Scientist: What surface does this nanobody cover on its target, the bacterial TerB family tellurite resistance protein? Here are the sequences.

Target: MPPLSELGKFKRLAELFVLAMKVNLTITHEQHQMAIYCLTEYGLSEHQAESFLNSGFEKLERGLIRNPELVMQAVADAFRPRDHGYILSQIQAILETQPITEEVQKFFDRCCEYLYHEM

Starting nanobody: QVQLVESGGALVQPGGSLRLSCAASGFIPNPLLARWYRQAPGKEREWVAGMFVSSGRTSYEDSVKGRFTISRDDARNTVYLQMNSLKPEDTAVYYCNVRWKDSYWGQGTQVTVSS

Co-folded model of the target and the binder:
Amino acid sequence: MPPLSELGKFKRLAELFVLAMKVNLTITHEQHQMAIYCLTEYGLSEHQAESFLNSGFEKLERGLIRNPELVMQAVADAFRPRDHGYILSQIQAILETQPITEEVQKFFDRCCEYLYHEM
Amino acid sequence: QVQLVESGGALVQPGGSLRLSCAASGFIPNPLLARWYRQAPGKEREWVAGMFVSSGRTSYEDSVKGRFTISRDDARNTVYLQMNSLKPEDTAVYYCNVRWKDSYWGQGTQVTVSS
């Protein structure tokens, strides 16, 4: 289980995963399960992961996430550059649970601009 | 600066096949997404096919599904588009796109499908 002082960055990551799930506007059980799995890789319980994702969905529905790139930047700032590549792989896994439309690819393009790390 | 160079465009009869290639002139350290676009005269550029490099997962615009195949040769850092059962509506300049931190475009290769 990650330290309480670090839970804030996982809440930001959950917001980014919510944005990835909503690209095609329809969310499937498979997408949701993949996002939960990705969060649990950091030591969160499934209940915590679900709670963070639900909070992210609520923010999005209430219009509190107006610029997705600000969430991408916040995640990039909160995680070490060496972790960015893995986060991109998690985003890709979530995106791959849905039709890979041009909109999905454009979302991934934006994530790469903030989270690409060469090493 | 990295440049992408497409090749393989030609004049071909309906029902024919072509294989397009897209080679990088420099080192791209960890490409994440490879794509083909096309632009017909007087039209906007449209997405044709894409591939997530690490997983190999591919996707296609509906009008080319079953006819076109995107692939990659890891050893040569080259992306391909195999085009089968070509139709006159496939006539366009085809562009390669590769995503890493930045997005790179080739200059295009002309494909013409005509009797």

Colleague: A largely helical patch near the C-terminus, where the target's Ile100, Phe108 and Cys112 lie among glutamines and acidic residues. Numbering runs sequentially along each chain, not by an antibody scheme. All structures and binding effects here are a prediction model's presumably reasonable guesses, not measurements.

Scientist: How is binding affected by Arg99His in the binder?

Colleague: Negatively, and by a lot, the prediction says. In CDR3, Arg99 forms salt bridges with the target's Asp109 and Glu113 and rests against Cys112. The variant has no reliable pose. Histidine is shorter and mostly neutral, so it probably cannot pair with those acids.

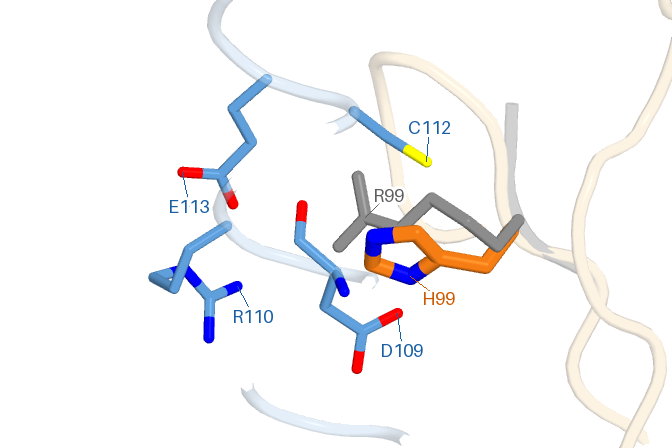
Arg99His overlaid on the earlier pose near target Asp109, Cys112 and Glu113, with the old side chain gray, the new orange and target residues blue. Here and below, any dashes link polar atoms that lie close in one sampled model; the text goes by what most predictions agree on, which may be fewer bonds.

Scientist: Suppose we introduce Leu33Phe + Phe52Ala + Arg99Lys. What happens to binding?

Colleague: Predicted binding decreases sharply. Leu33 in CDR1 normally touches the target's Gln105, while Phe52 in CDR2 lies against its Gln92, Glu96, Ile100 and Phe108. Alanine removes that broad ring, phenylalanine adds bulk at 33, and lysine keeps the charge at 99 with less reach. No dependable complex emerges, and any of these could be responsible.

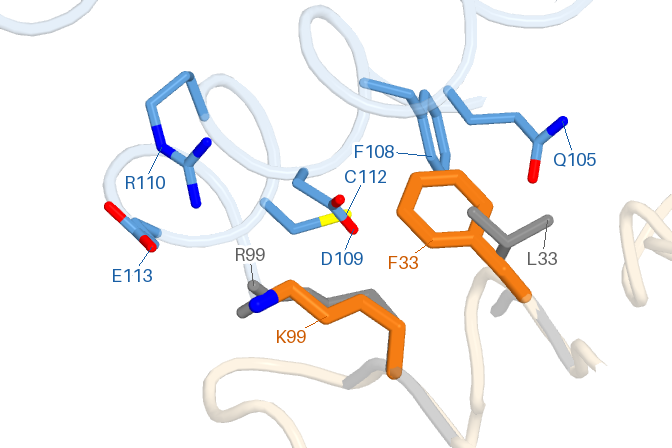
Arg99Lys and Leu33Phe overlaid on the earlier pose, near target Gln105, Phe108, Asp109 and Glu113.

Scientist: Would the nanobody bind better or worse after Ser54Ala?

Colleague: Far worse, as modelled. Ser54 in CDR2 hydrogen-bonds to the target's Gln92, which alanine, lacking the hydroxyl, only grazes. Binder Leu33 also shifts from target Gln105 to Phe108, and binder Leu32 and Trp100 lose target Tyr116. That small polar contact may help position the whole nanobody.

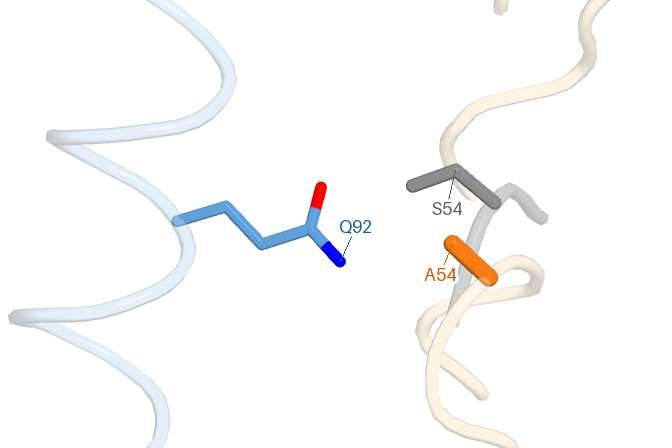
Ser54Ala beside target Gln92.

Scientist: Evaluate Ser54Gly: better binder, worse binder, or equivalent?

Colleague: A worse binder, by prediction. Glycine keeps no stable contact with the target, again suggesting that the hydrogen bond to its Gln92 matters. The contacts don't explain why glycine costs less than alanine.

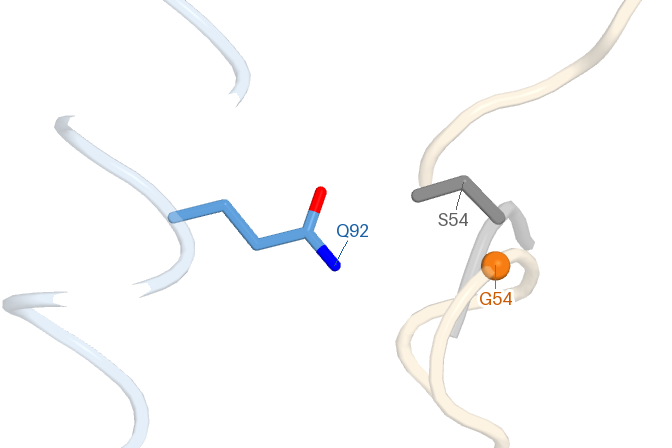
Ser54Gly beside target Gln92.

Scientist: How does Ser54Phe affect binding?

Colleague: Very negatively in the model, which cannot place the nanobody with confidence. Phenylalanine also lacks the hydroxyl that bonds to target Gln92, and its ring may crowd the site.

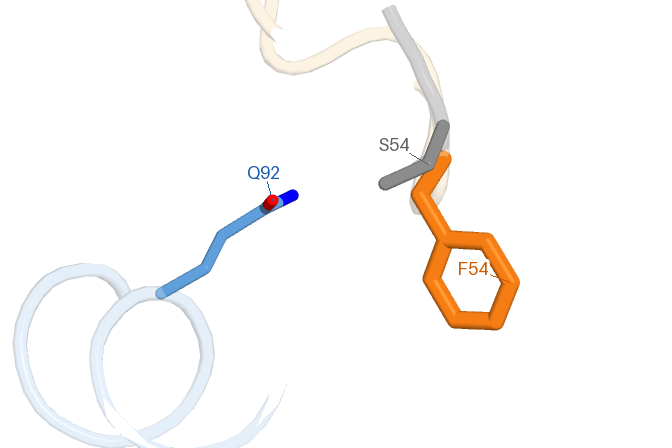
Ser54Phe beside target Gln92.

Scientist: What happens to binding if we introduce Leu33Ile?

Colleague: It is expected to fall steeply. Leucine sits against target Gln105, whereas the isoleucine variant finds no convincing pose. Size and hydrophobicity hardly change, so shape is the likely issue: isoleucine branches closer to the backbone.

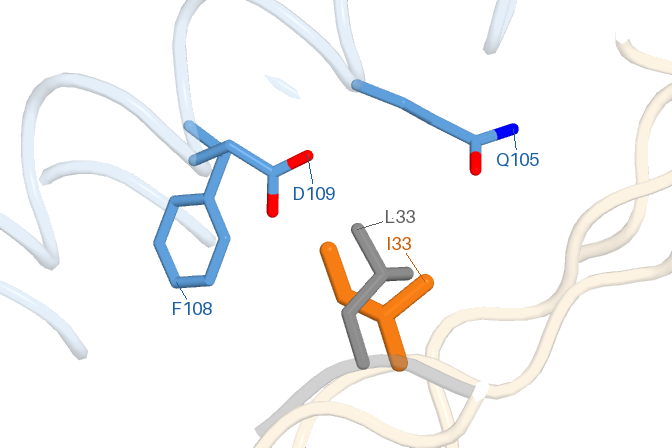
Leu33Ile near target Gln105, Phe108 and Asp109.

Scientist: Would it bind better or worse after Pro29Arg + Leu32Tyr + Ser55Thr?

Colleague: Better, according to the prediction, so this becomes the running best. In CDR1, Tyr32 keeps leucine's contacts with target Phe108 and Cys112, and trades Tyr116 for Leu88 and His117. Arg29 gives up proline's contact with target Glu118 and finds no lasting partner. In CDR2, Thr55 loses serine's hydrogen bond to target Gln92 but keeps the one to Glu96 and now packs there too. Binder Trp100 also moves from target Tyr116 to His117. Tyrosine's larger ring plausibly covers the hydrophobic patch more fully, but no mutation can be credited alone.

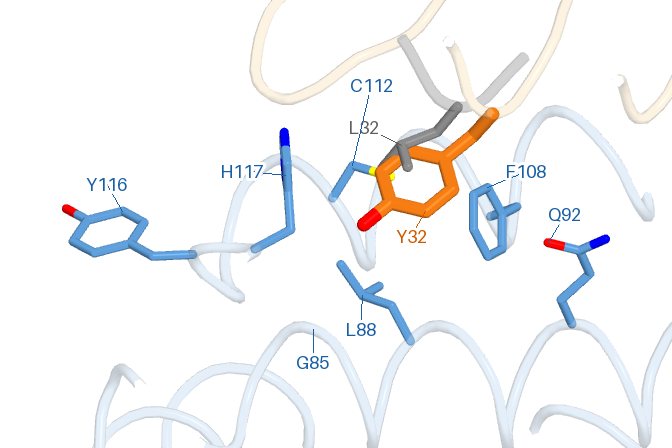
Leu32Tyr among target Leu88, Phe108, Cys112, Tyr116 and His117.

Scientist: With those mutations carried forward, is Arg35Pro + Phe52Ile + Ser59Arg better, worse, or equivalent?

Colleague: A much worse binder is predicted, with no trustworthy pose. In CDR1, proline removes Arg35's salt bridge to target Asp109 and may distort the backbone. Isoleucine lacks Phe52's flat aromatic face. Arginine may not fit where CDR2's Ser59 hydrogen-bonds to target Gln105 and the Ile100 backbone. Their separate costs are unknown.

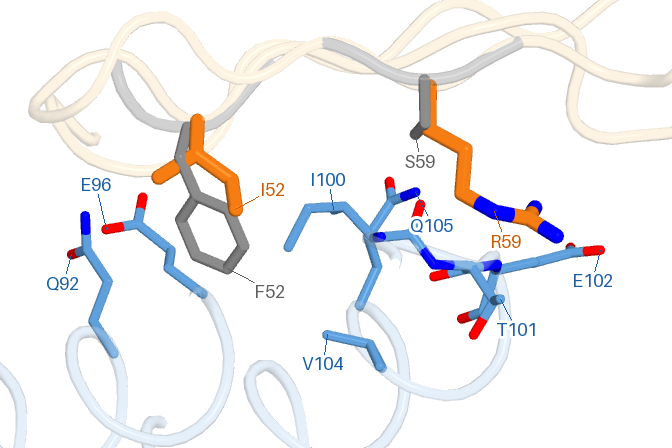
Ser59Arg and Phe52Ile overlaid on the earlier pose, near target Gln92, Glu96, Ile100 and Gln105.

Scientist: How is binding affected by Tyr32Lys + Arg35His + Trp100Met?

Colleague: The computed effect is strongly negative. Lysine puts a charge where Tyr32 meets hydrophobic target residues, and histidine probably cannot sustain Arg35's salt bridge to target Asp109. Methionine replaces the CDR3 tryptophan that hydrogen-bonds to target His117 and touches Met119. The variant's placement is uncertain, and the blame can't be divided.

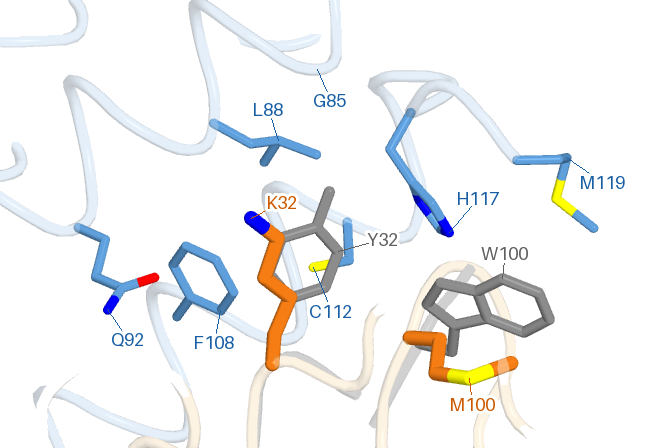
Tyr32Lys and Trp100Met overlaid on the earlier pose, near target Leu88, Phe108, His117 and Met119.

Scientist: Say we introduce Thr55Arg. What happens to binding?

Colleague: Modelled binding decreases. Arginine still lies against target Glu96 and replaces threonine's hydrogen bond with a salt bridge, but binder Tyr32 loses target His117. Perhaps accommodating the long, flexible side chain costs more than the charge pair returns.

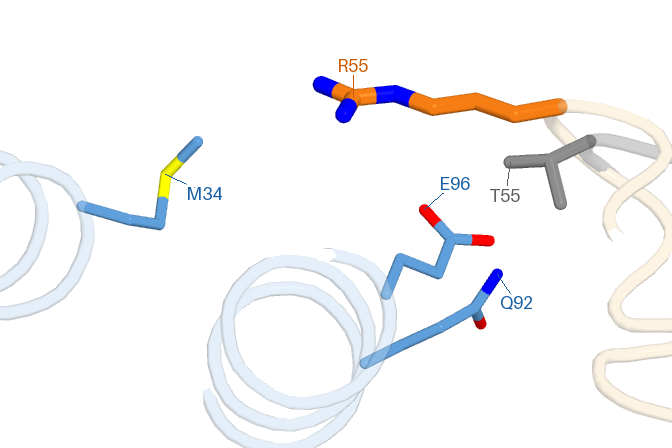
Thr55Arg near target Met34, Gln92 and Glu96.

Scientist: Would binding be better or worse after Arg57Lys + Arg99Leu + Trp100Ser?

Colleague: Far worse, the model suggests, and it settles on no clear complex. Arg57 in CDR2 bonds to the target's Glu96 backbone and leans on Ile100, which lysine may do less well. Leucine cannot make Arg99's salt bridges, and serine offers little of Trp100's packing surface. Any or all could matter.

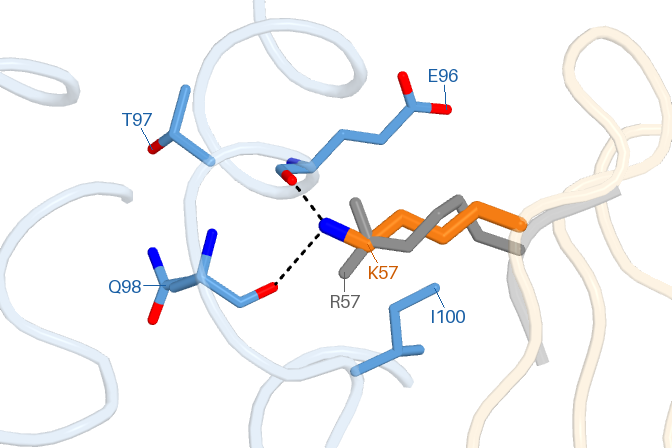
Arg57Lys near target Glu96, Gln98 and Ile100.

Scientist: Evaluate Tyr32Ser + Ser54Asp + Arg57Trp: better, worse, or equivalent?

Colleague: A far worse binder in the prediction, without a credible pose. Serine strips away Tyr32's ring. Aspartate brings a negative charge beside target Gln92, on an already acidic surface, while tryptophan replaces Arg57's positive, hydrogen-bonding tip with rigid bulk. Each is a plausible cause, though none is isolated.

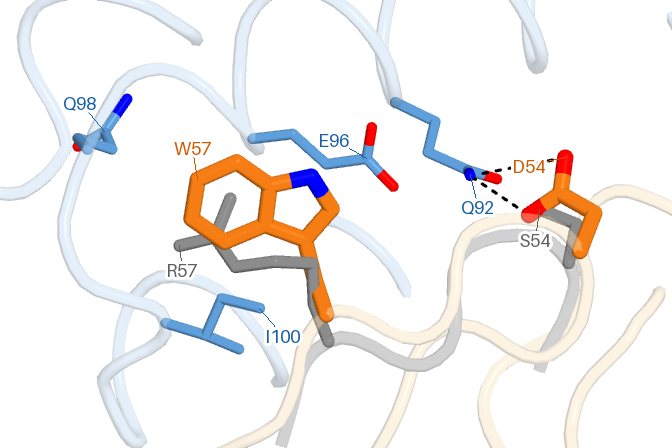
Arg57Trp and Ser54Asp near target Gln92, Glu96, Gln98 and Ile100.

Scientist: How does Thr55Ser + Ser59Leu + Arg99Lys affect binding?

Colleague: Very negatively, as computed, with the pose left in doubt. Serine at 55 restores the starting residue, which also bonded to target Glu96, so suspicion falls more on the others. Leucine removes Ser59's hydrogen-bonding hydroxyl, and lysine may not span target Asp109 and Glu113 as arginine does. Since Arg99Lys appears only alongside other mutations, that remains an inference.

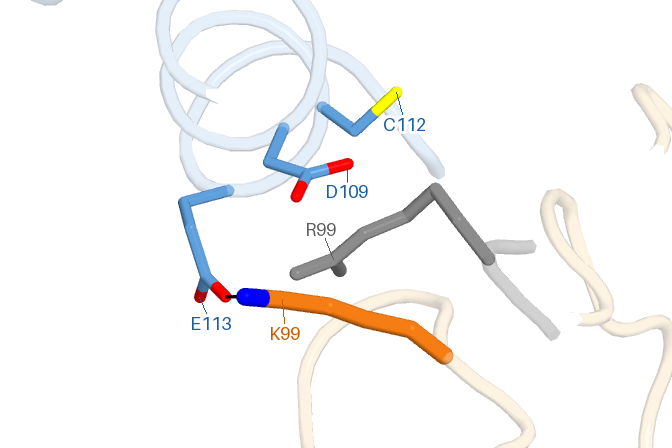
Arg99Lys near target Asp109, Cys112 and Glu113.

Scientist: What happens if Leu33Ile goes into the current running best?

Colleague: Predicted binding drops heavily, as it does in the starting design. Here Leu33 touches both Gln105 and Phe108 of the target, and isoleucine again yields no reliable placement. The same result in both backgrounds strengthens the case for leucine's shape.

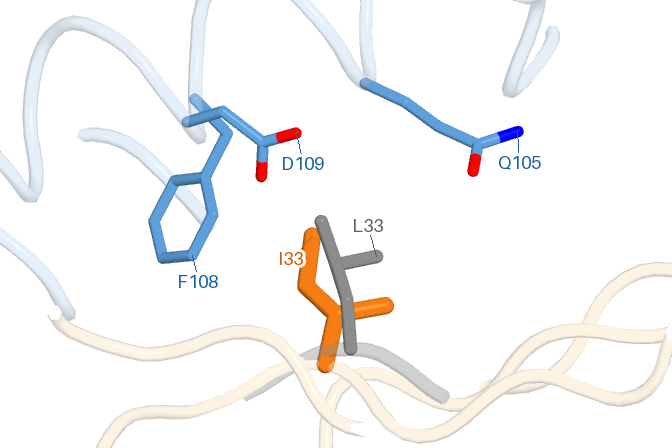
Leu33Ile beside target Gln105, Phe108 and Asp109.

Scientist: Would the nanobody bind better or worse after Gly50Ser?

Colleague: Better, by prediction, making this variant the running best. Gly50 in CDR2 scarcely reaches target Gln105, whereas serine hydrogen-bonds to it. Binder Ser59 and framework Trp47 lose their own hydrogen bonds to that glutamine, so the gain may come from giving it a better-placed partner.

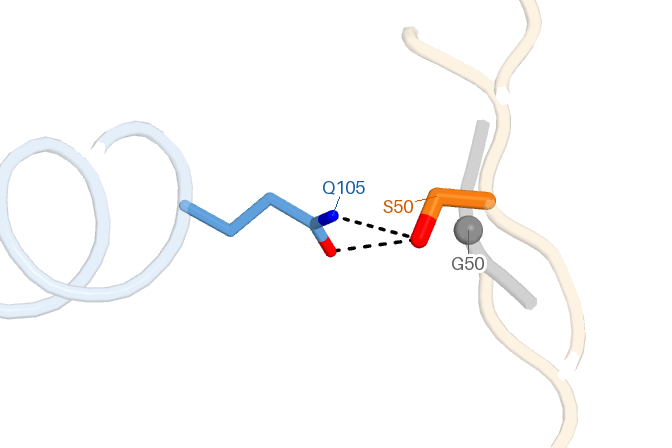
Gly50Ser beside target Gln105.

Scientist: From there, evaluate Phe27Lys + Ser50Gln + Ser59Thr: better, worse, or equivalent?

Colleague: A much worse binder is expected, and no firm pose appears. Phe27 in CDR1 has no consistent target contact, though it may support its loop. Glutamine may be too long to reproduce Ser50's bond to target Gln105, and threonine adds a methyl where Ser59 fits against target Ile100. These effects can't be separated.

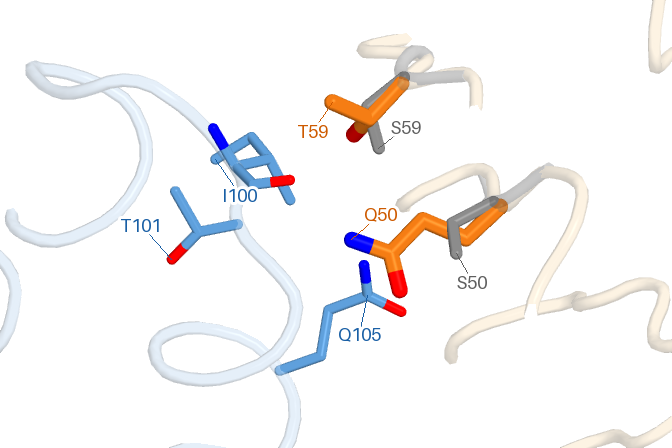
Ser59Thr and Ser50Gln overlaid on the earlier pose, near target Ile100, Thr101 and Gln105.

Scientist: Which design comes out best overall?

Colleague: The one carrying Pro29Arg + Leu32Tyr + Gly50Ser + Ser55Thr. It is predicted to bind better than the start, with a confidently modelled interface.

Its sequence: QVQLVESGGALVQPGGSLRLSCAASGFIRNPYLARWYRQAPGKEREWVASMFVSTGRTSYEDSVKGRFTISRDDARNTVYLQMNSLKPEDTAVYYCNVRWKDSYWGQGTQVTVSS

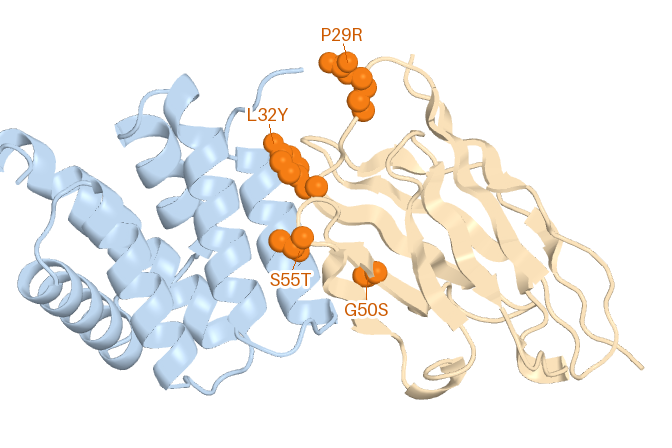
The whole final complex, with the target pale blue, the binder pale orange and side chains that differ from the start as orange spheres.

Scientist: So what does this target want from a binder?

Colleague: The predictions favor arginines at binder positions 35 and 99, facing the target's Asp109 and, for Arg99, Glu113 too. They favor aromatic rings over the hydrophobic areas, with Tyr32 on target Leu88, Phe108 and Cys112, and Phe52 on target Ile100 and Phe108. The evidence for positions 32, 35 and 52 comes only from combined mutations.

Small hydroxyl side chains suit CDR2: Ser50, Ser54, Thr55 and Ser59 bond respectively to the target's Gln105, Gln92, Glu96 and Ile100 backbone. Binder Leu33, Trp47 and Trp100 add packing, while its Arg57 and Lys101 bond to the target's backbone.

The predictions argue against histidine at 99, isoleucine at 33, losing the hydroxyl at 54, and arginine at 55 despite its salt bridge. They also mostly disfavor replacing several contact residues at once. On this surface, side-chain shape and hydrogen-bond placement appear to matter alongside charge.